# Shaping a minibinder for a putative metal-dependent hydrolase

Our target is a putative metal-dependent hydrolase from bacteria, and our binder has 63 residues. Every structure and outcome we discuss is computed by prediction rather than measured.

Target sequence: MADDLRYPTGRFVPPSSWTDAATAESRAAIAALPAALRRAVDGLDDRQLDTPYRDDGWTVRQVVHHVLDSHVNAYCRFKLAMTEDEPTIKPYQEARWAELPDGRTGSVEPSLDALEGLHVRWCRFLDGMSTSDWDRGFHHPEHGELIPLGRTIAMYAWHGRHHVGHITALRDREGWK

Starting binder: SLYDELREILEEYKDDPDALEEALEAFKEKVDDENPDGGPDSQLLTIFIIDAMVRALRLRAAR

Computed backbone of the complex, before any changes:
Amino acid sequence: MADDLRYPTGRFVPPSSWTDAATAESRAAIAALPAALRRAVDGLDDRQLDTPYRDDGWTVRQVVHHVLDSHVNAYCRFKLAMTEDEPTIKPYQEARWAELPDGRTGSVEPSLDALEGLHVRWCRFLDGMSTSDWDRGFHHPEHGELIPLGRTIAMYAWHGRHHVGHITALRDREGWK
Amino acid sequence: SLYDELREILEEYKDDPDALEEALEAFKEKVDDENPDGGPDSQLLTIFIIDAMVRALRLRAAR
């Protein structure tokens, strides 16, 4: 019950390997995400947007802005990994970003628009990667193991479905058309 | 930090794969509880936890 509300599409299961077919599947999910997110919030008014997807969870509004914020960071991390030798990324405090005024109260339309443009550029970038490029990656500053781009793309494919699921499951529970 | 806790678990149970797997399962639940919205940086930690569980299973199988 409560666990289902947090993980409407199931928990992320990191792949142990990434074939060209698997990365293409993840790439297709990345391409589809902005339209799916826009459709998930279509027709919601401010009261509905400011409804938490679960008790003590982010509001729908915060989820939309978080997806943009997190995918801007993802875009940068992919480019760093392709242009530097195993770079160290700067992590960010997702919950604190979500509580900033632009995420807490801002209109969703600028984030939905920005996400569409970002994902077009991100997908064009991904299409230029060779098979061996998926073994490139980055490090978290507190952990020495490399995080390969092949796992990273699968994680962000899941992440988009995950947050769209927060919104669509809420709409279903509330009977919002 | 949660990364410090992971390192402590790995060190404490490095010679006991069964205890390591149990500790990692409990730790994963803690990480999920502390990151209930499932944001991407908490999922980086999930990658490391699952990699450690796989290593523990391989060590157990080699015994």
């Amino acid at each position: 019950m409560a666990d289902d509300l947090r993980y409407p599409t199931g928990r992320f299961v990191p792949p142990s390997s990434w074939t060209d077919a698997a990365t293409a599947e993840s790439r297709a999910a990345i391409a589809a995400l902005p339209a799916a997110l826009r459709r998930a919030v279509d027709g919601l008014d401010d009261r509905q947007l400011d409804t938490p997807y679960r008790d003590d969870g982010w509001t729908v509004r915060q989820v939309v802005h978080h997806v943009l914020d997190s995918h801007v960071n993802a875009y940068c991390r992919f480019k760093l990994a392709m242009t530097e030798d195993e770079p160290t990324i700067k992590p960010y405090q997702e919950a604190r970003w979500a509580e900033l005024p632009d995420g807490r109260t801002g209109s969703v339309e600028p984030s939905l628009d920005a996400l569409e443009g970002l994902h077009v550029r991100w997908c064009r970038f991904l299409d230029g990667m060779s098979t061996s490029d998926w073994d490139r990656g980055f490090h978290h500053p507190e952990h020495g193991e490399l995080i390969p781009l092949g796992r990273t793309i699968a994680m962000y494919a899941w992440h988009g479905r995950h947050h769209v699921g927060h919104i669509t499951a809420l709409r279903d529970r509330e009977g919002w058309k | 930090s949660l990364y410090d806790e992971l390192r402590e678990i790995l060190e404490e149970y490095k010679d006991d794969p069964d205890a390591l797997e149990e500790a990692l399962e409990a730790f994963k639940e803690k990480v999920d509880d502390e990151n209930p919205d499932g944001g991407p940086d908490s999922q980086l930690l999930t990658i490391f936890i699952i990699d450690a569980m796989v290593r523990a299973l391989r060590l157990r199988a080699a015994r």

The binder has three helices. The third lays P40, Q43, L44, I47 and F48 along a surface that includes target F12, I147, M155 and W158. The loop before it reaches target Y53, R54 and W58. Helix 2 offers acidic side chains to target R6 and R11, while helix 1 rests by target H140, E142 and H143.

## Helix 3 and the loop before it

We begin with D41Q. Binder D41 forms a salt bridge with target R77 and touches Y92, but also sits near the negative E94. The candidate is predicted to bind better than the starting design, and we carry it forward. Q41 hydrogen-bonds to R77 and lies against Y92 and E94. The neutral amide probably relieves repulsion from E94.

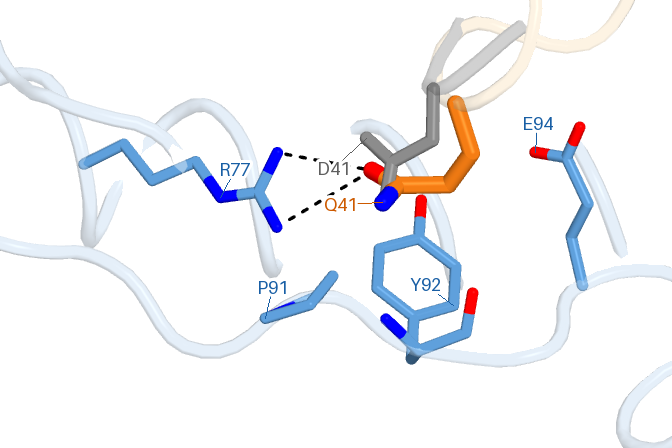
D41Q beside target R77, Y92 and E94, with the old side chain gray, the new one orange and target residues blue. Dashes in these pictures mark polar contacts in a single prediction; some don't hold up in repeat predictions, and the text doesn't count them.

Next comes D37Y. Binder D37 makes a salt bridge with target R54, hydrogen-bonds to Y53 and leans on W58. If we make this change, the best design so far is expected to remain much the better binder. The candidate cannot be placed reliably, so its contacts are unknown. Losing the charge while adding a bulky ring is a plausible cause.

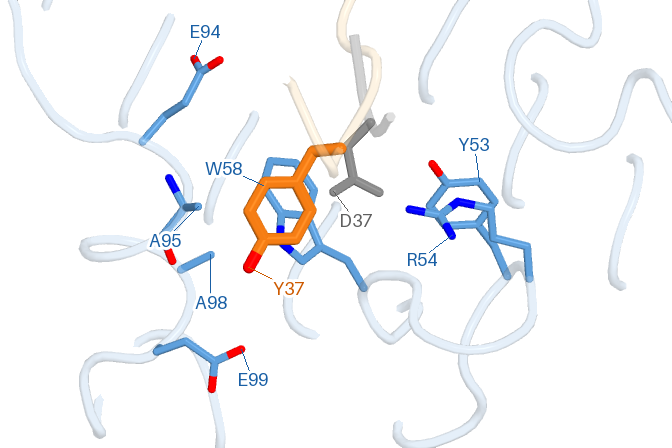
D37Y laid onto the earlier design's pose, near target Y53, R54 and W58.

Consider F48E, which replaces a ring resting on target H140, H143 and I147. Predicted affinity drops sharply. E48 hydrogen-bonds to H143, but leaves H140 and I147 and comes close to E145. We have probably traded useful nonpolar contact for repulsion between acids.

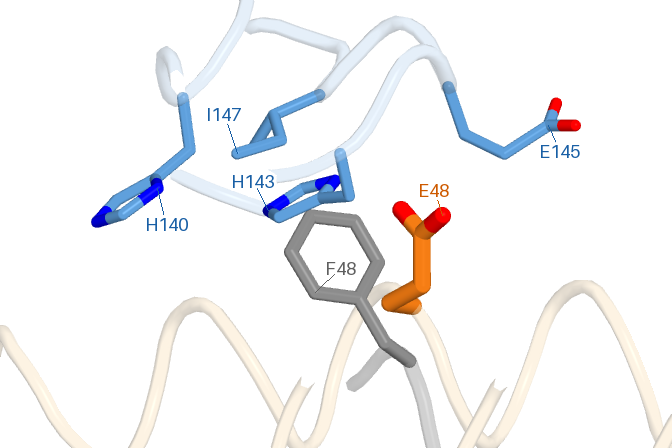
F48E among target H140, H143, E145 and I147.

With D37E, we lengthen the acid that meets target Y53, R54 and W58. The design becomes a tighter binder in the model, and E37 stays. Its contacts match those of D37, so they do not explain the gain. Perhaps the extra carbon lets it make them more comfortably.

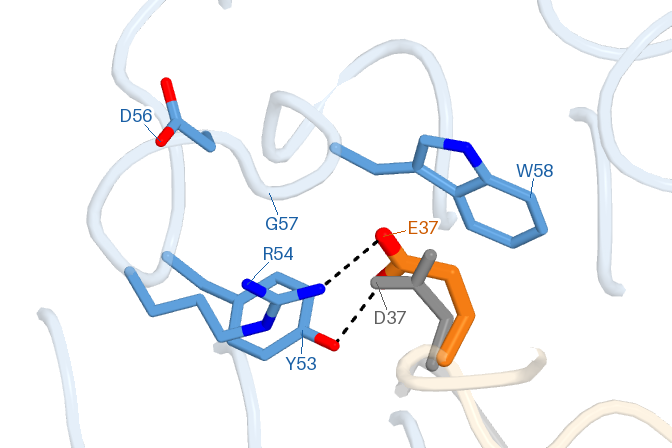
D37E beside target Y53, R54 and W58.

## Helix 1

Now take L6I, at a binder leucine that only grazes target H143. This candidate is computed to bind far more weakly than the best design so far. No dependable pose emerges, and so faint a contact hardly explains the loss. Isoleucine branches close to the backbone and may disturb the binder's own packing.

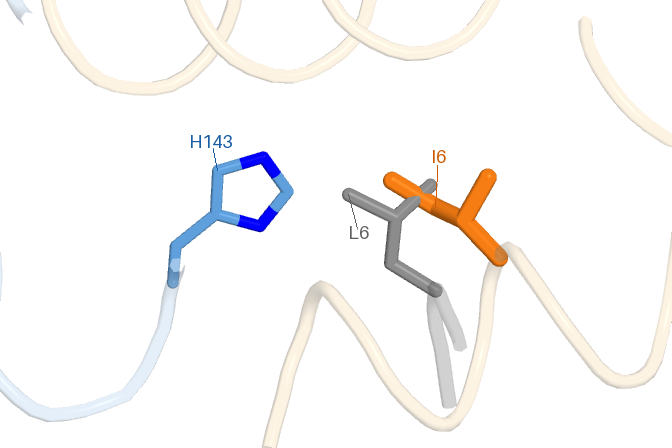
L6I laid onto the earlier design's pose, near target H143.

## Along the loop and helix 3

Q43L replaces a glutamine lying against target M155 and W158. Predicted binding is far worse than that of the best design so far. L43 keeps both neighbors and adds F12, so the contacts offer no clear reason. Glutamine's shape or polar tip may matter, even in these greasy surroundings.

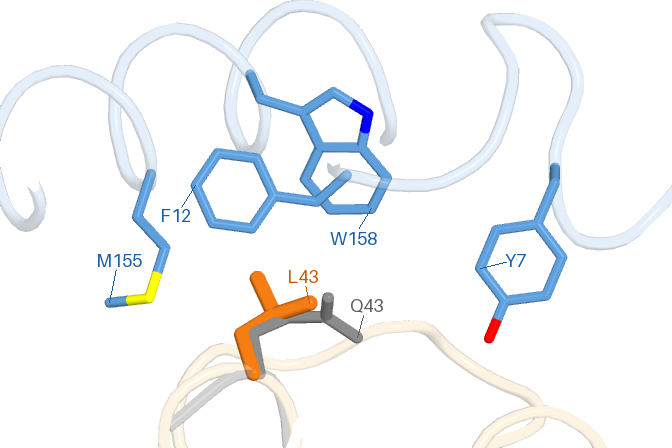
Q43L among target F12, M155 and W158.

E37K reverses the charge of the residue paired with target R54. The prediction puts this candidate far behind the best design so far. Its placement is uncertain, but a lysine facing an arginine would presumably turn attraction into repulsion.

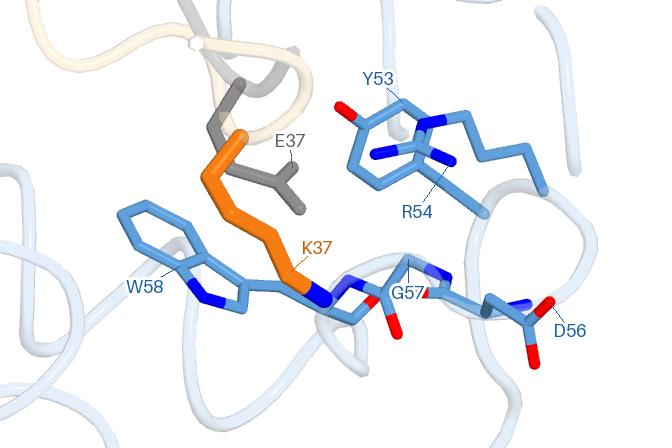
E37K laid onto the earlier design's pose, near target Y53, R54 and W58.

Then we have L44F+I50H. Binder L44 touches target I147 and M155, and I50 touches P14. With both changes, the best design so far is expected to be outperformed, so we keep the pair. F44 also reaches F138, H50 stays on P14, and binder P40 gains contact with M155. The ring may fill its site more fully, but we cannot credit either change alone.

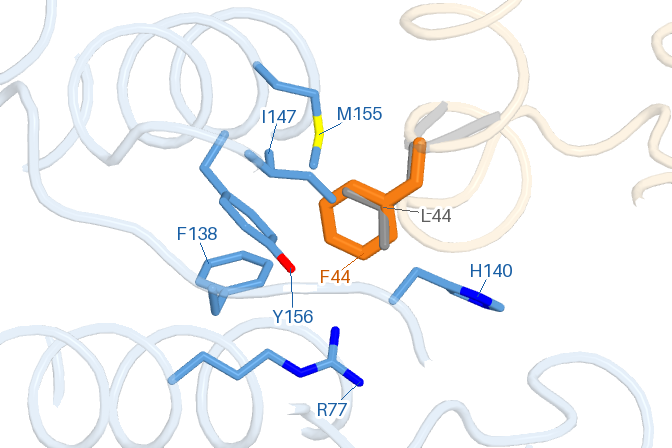
L44F with target F138, I147 and M155.

Consider F44P+F48W. Binder F44 sits against target F138, I147 and M155, and F48 against H143 and I147. Modelled affinity falls steeply. P44 touches H140 and I147 but loses F138 and M155, while W48 merely brushes E142 and H143. Proline may distort the helix and tryptophan may fit poorly; either could be responsible.

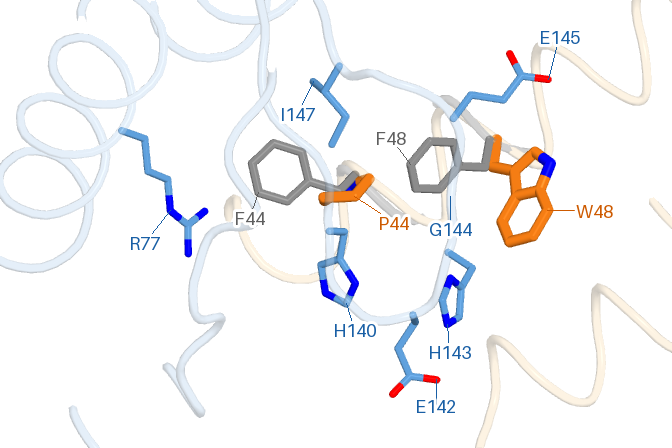
F44P+F48W near target H140, E142, H143 and I147.

D51Y removes an acid that pairs with target R151 but lies close to E145. The design becomes a weaker binder in the prediction. Y51 rests on both residues and hydrogen-bonds to R151 and the backbone of L146, while binder Q41 loses its bond to R77. The new contacts apparently do not repay the lost salt bridge.

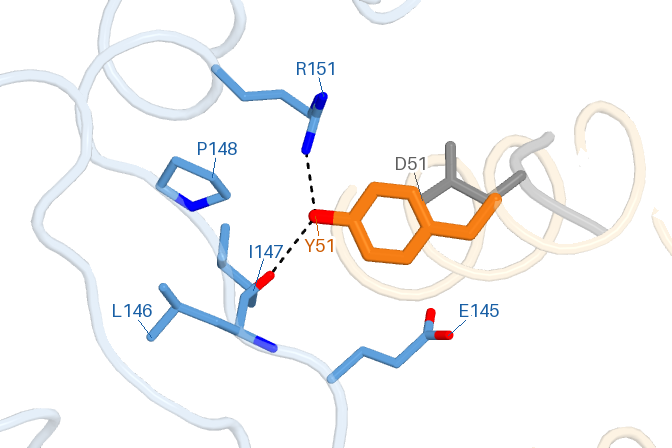
D51Y beside target E145, L146 and R151.

S42A alters a serine with no lasting contact to the target. The candidate is computed to bind about as strongly as the best design so far, and we keep serine. A42 makes no steady contact either, which probably explains the tie. Binder Q41 again loses its bond to R77, here at no evident cost.

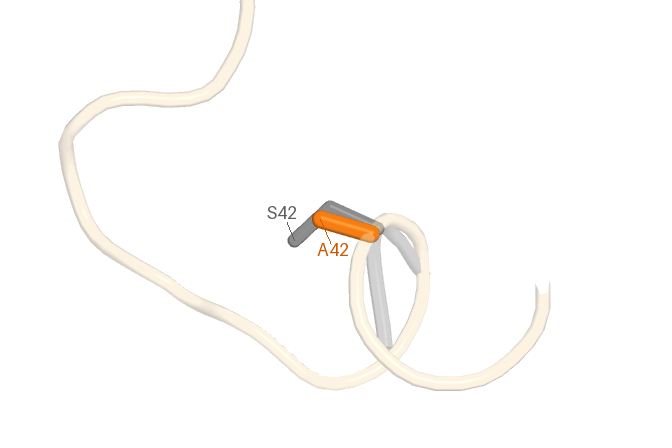
S42A, with no target residue close enough to draw.

## Helices 1 and 3 together

In R7H+F44L, binder R7 starts out hydrogen-bonded to the backbone of target E142, and F44 lies against F138, I147 and M155. Predicted binding is on par with the best design so far, which stays as it is. H7 keeps the backbone bond and adds one to H143, while L44 loses F138. These effects may cancel, or both may be small, so we cannot call phenylalanine essential.

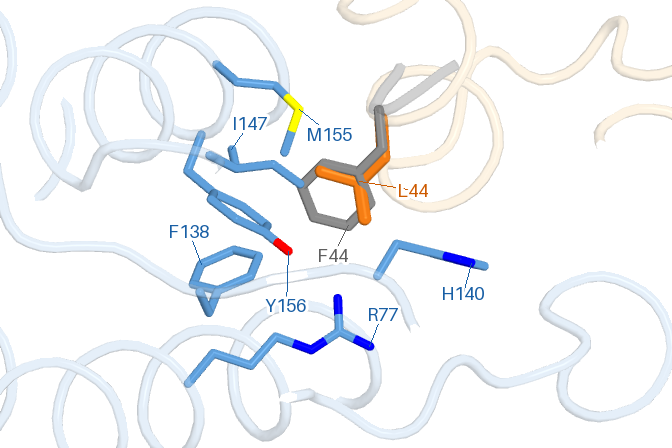
F44L with target F138, I147 and M155.

## Helix 2

D32E lengthens an acid that forms a salt bridge with target R11 and bonds to R6 through its backbone. This candidate is predicted to bind better than the best design so far, and it takes over. E32 keeps both interactions and now lies against Y7 and R11, although binder Q41 lets go of R77. The longer chain probably adds packing without sacrificing the charge pair.

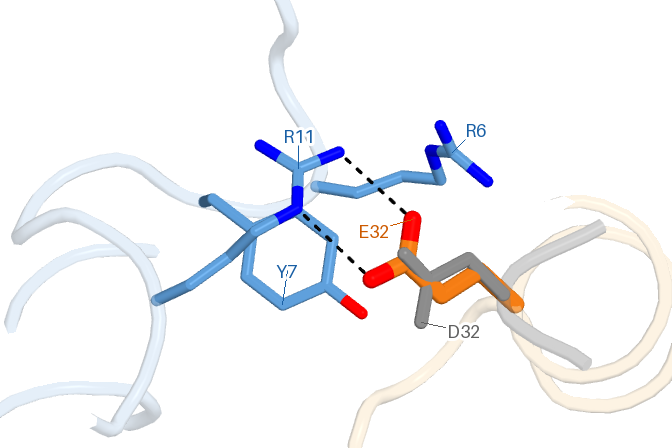
D32E beside target R6, Y7 and R11.

E32W puts a large ring in that same spot, by target R6, Y7 and R11. If we make the change, the best design so far is expected to be the better binder by a wide margin. W32 touches Y7, R11 and W158 but loses the salt bridge and the bond to R6. Binder E29 pairs with R11 instead, yet neither that nor the added bulk seems to compensate.

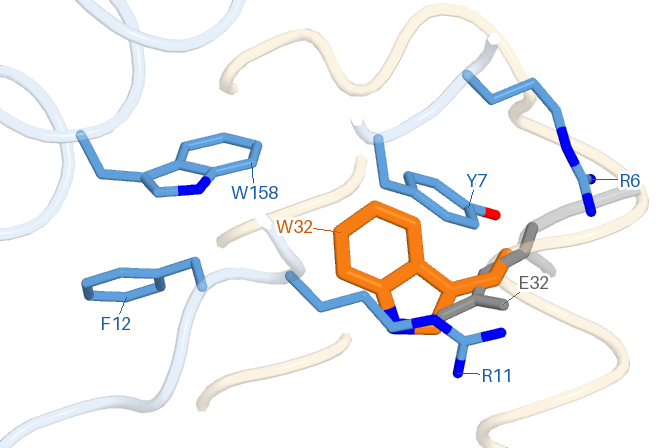
E32W among target R6, Y7, R11 and W158.

## The loop and the far end of helix 3

Consider E37Q, a neutral look-alike for the glutamate meeting target Y53, R54 and W58. Predicted affinity is lowered. Q37 still hydrogen-bonds to Y53 and touches W58, but the R54 salt bridge is gone. Together with the other changes here, this suggests that the negative charge itself matters.

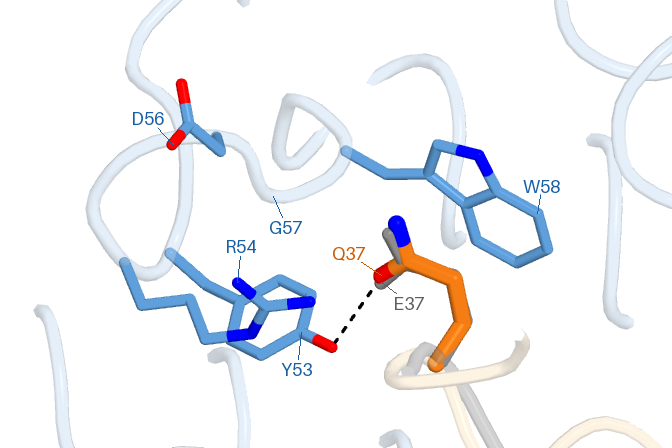
E37Q beside target Y53, R54 and W58.

L59M changes a residue late in helix 3 that has no consistent target contact. The modelled binder becomes neither noticeably tighter nor weaker, and leucine stays. M59 also stands clear of the target, so it likely has little to influence.

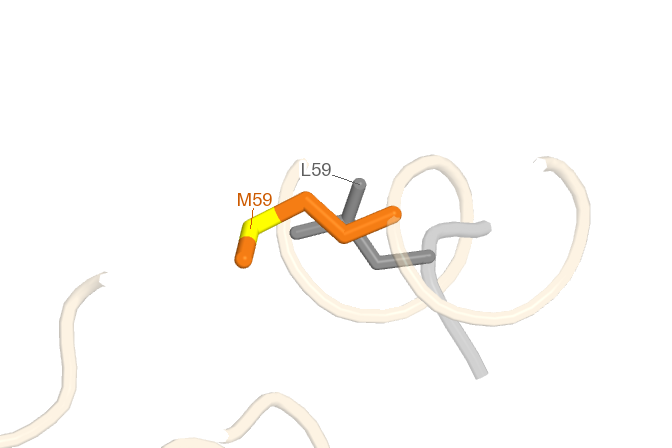
L59M, with no target residue close enough to draw.

G38M adds a side chain where the binder's loop skims target W158, H159 and H162. The candidate is computed to bind far more weakly than the best design so far. M38 touches Y7 instead. Glycine probably gives the loop a close approach, or a backbone turn, that methionine cannot.

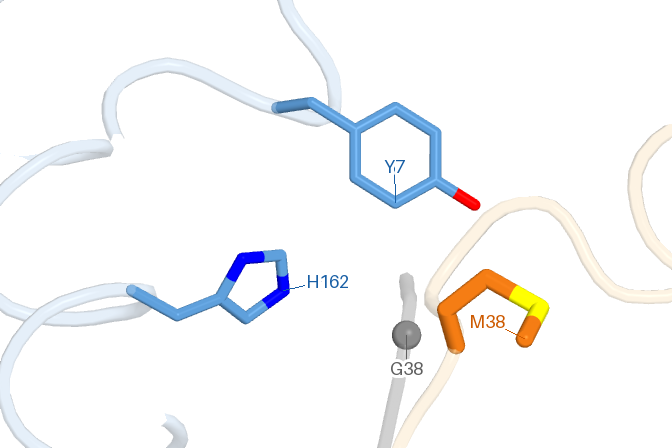
G38M near target Y7 and H162.

## What this target wants

The best design overall carries D32E+D37E+D41Q+L44F+I50H. It has a confidently modelled interface and is predicted to bind far better than the starting design.

Final binder: SLYDELREILEEYKDDPDALEEALEAFKEKVEDENPEGGPQSQFLTIFIHDAMVRALRLRAAR

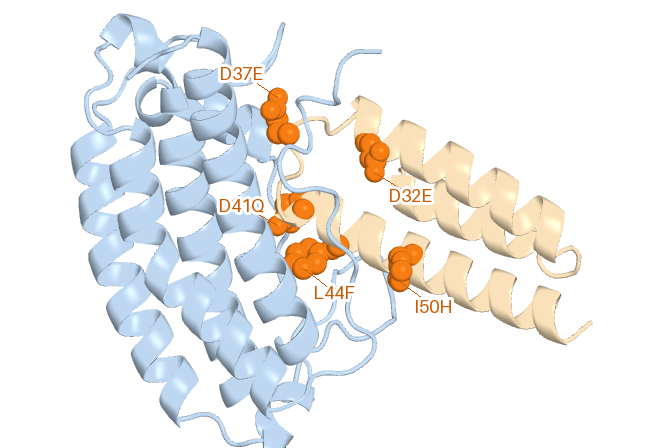
The final complex, with the target pale blue, the binder pale orange and the side chains that differ from the start as orange spheres.

The predictions favor acids facing the target's arginines: glutamate at binder position 32 for R11, glutamate at 37 for R54, and aspartate at 51 for R151. At 41, beside target E94, they prefer neutral glutamine to aspartate.

Along helix 3, they favor keeping Q43 against target M155 and W158, a sizable nonpolar side chain at 44, and phenylalanine at 48 against H143 and I147. H50, on target P14, is supported only in combination with F44. Binder positions 42 and 59 tolerate the mild changes tried.

They also favor leaving binder G38 and L6 alone, however light their contacts look. What they warn against is replacing the paired acids with rings, neutralizing or reversing the charge at 37, putting an acid at 48, and combining proline at 44 with tryptophan at 48.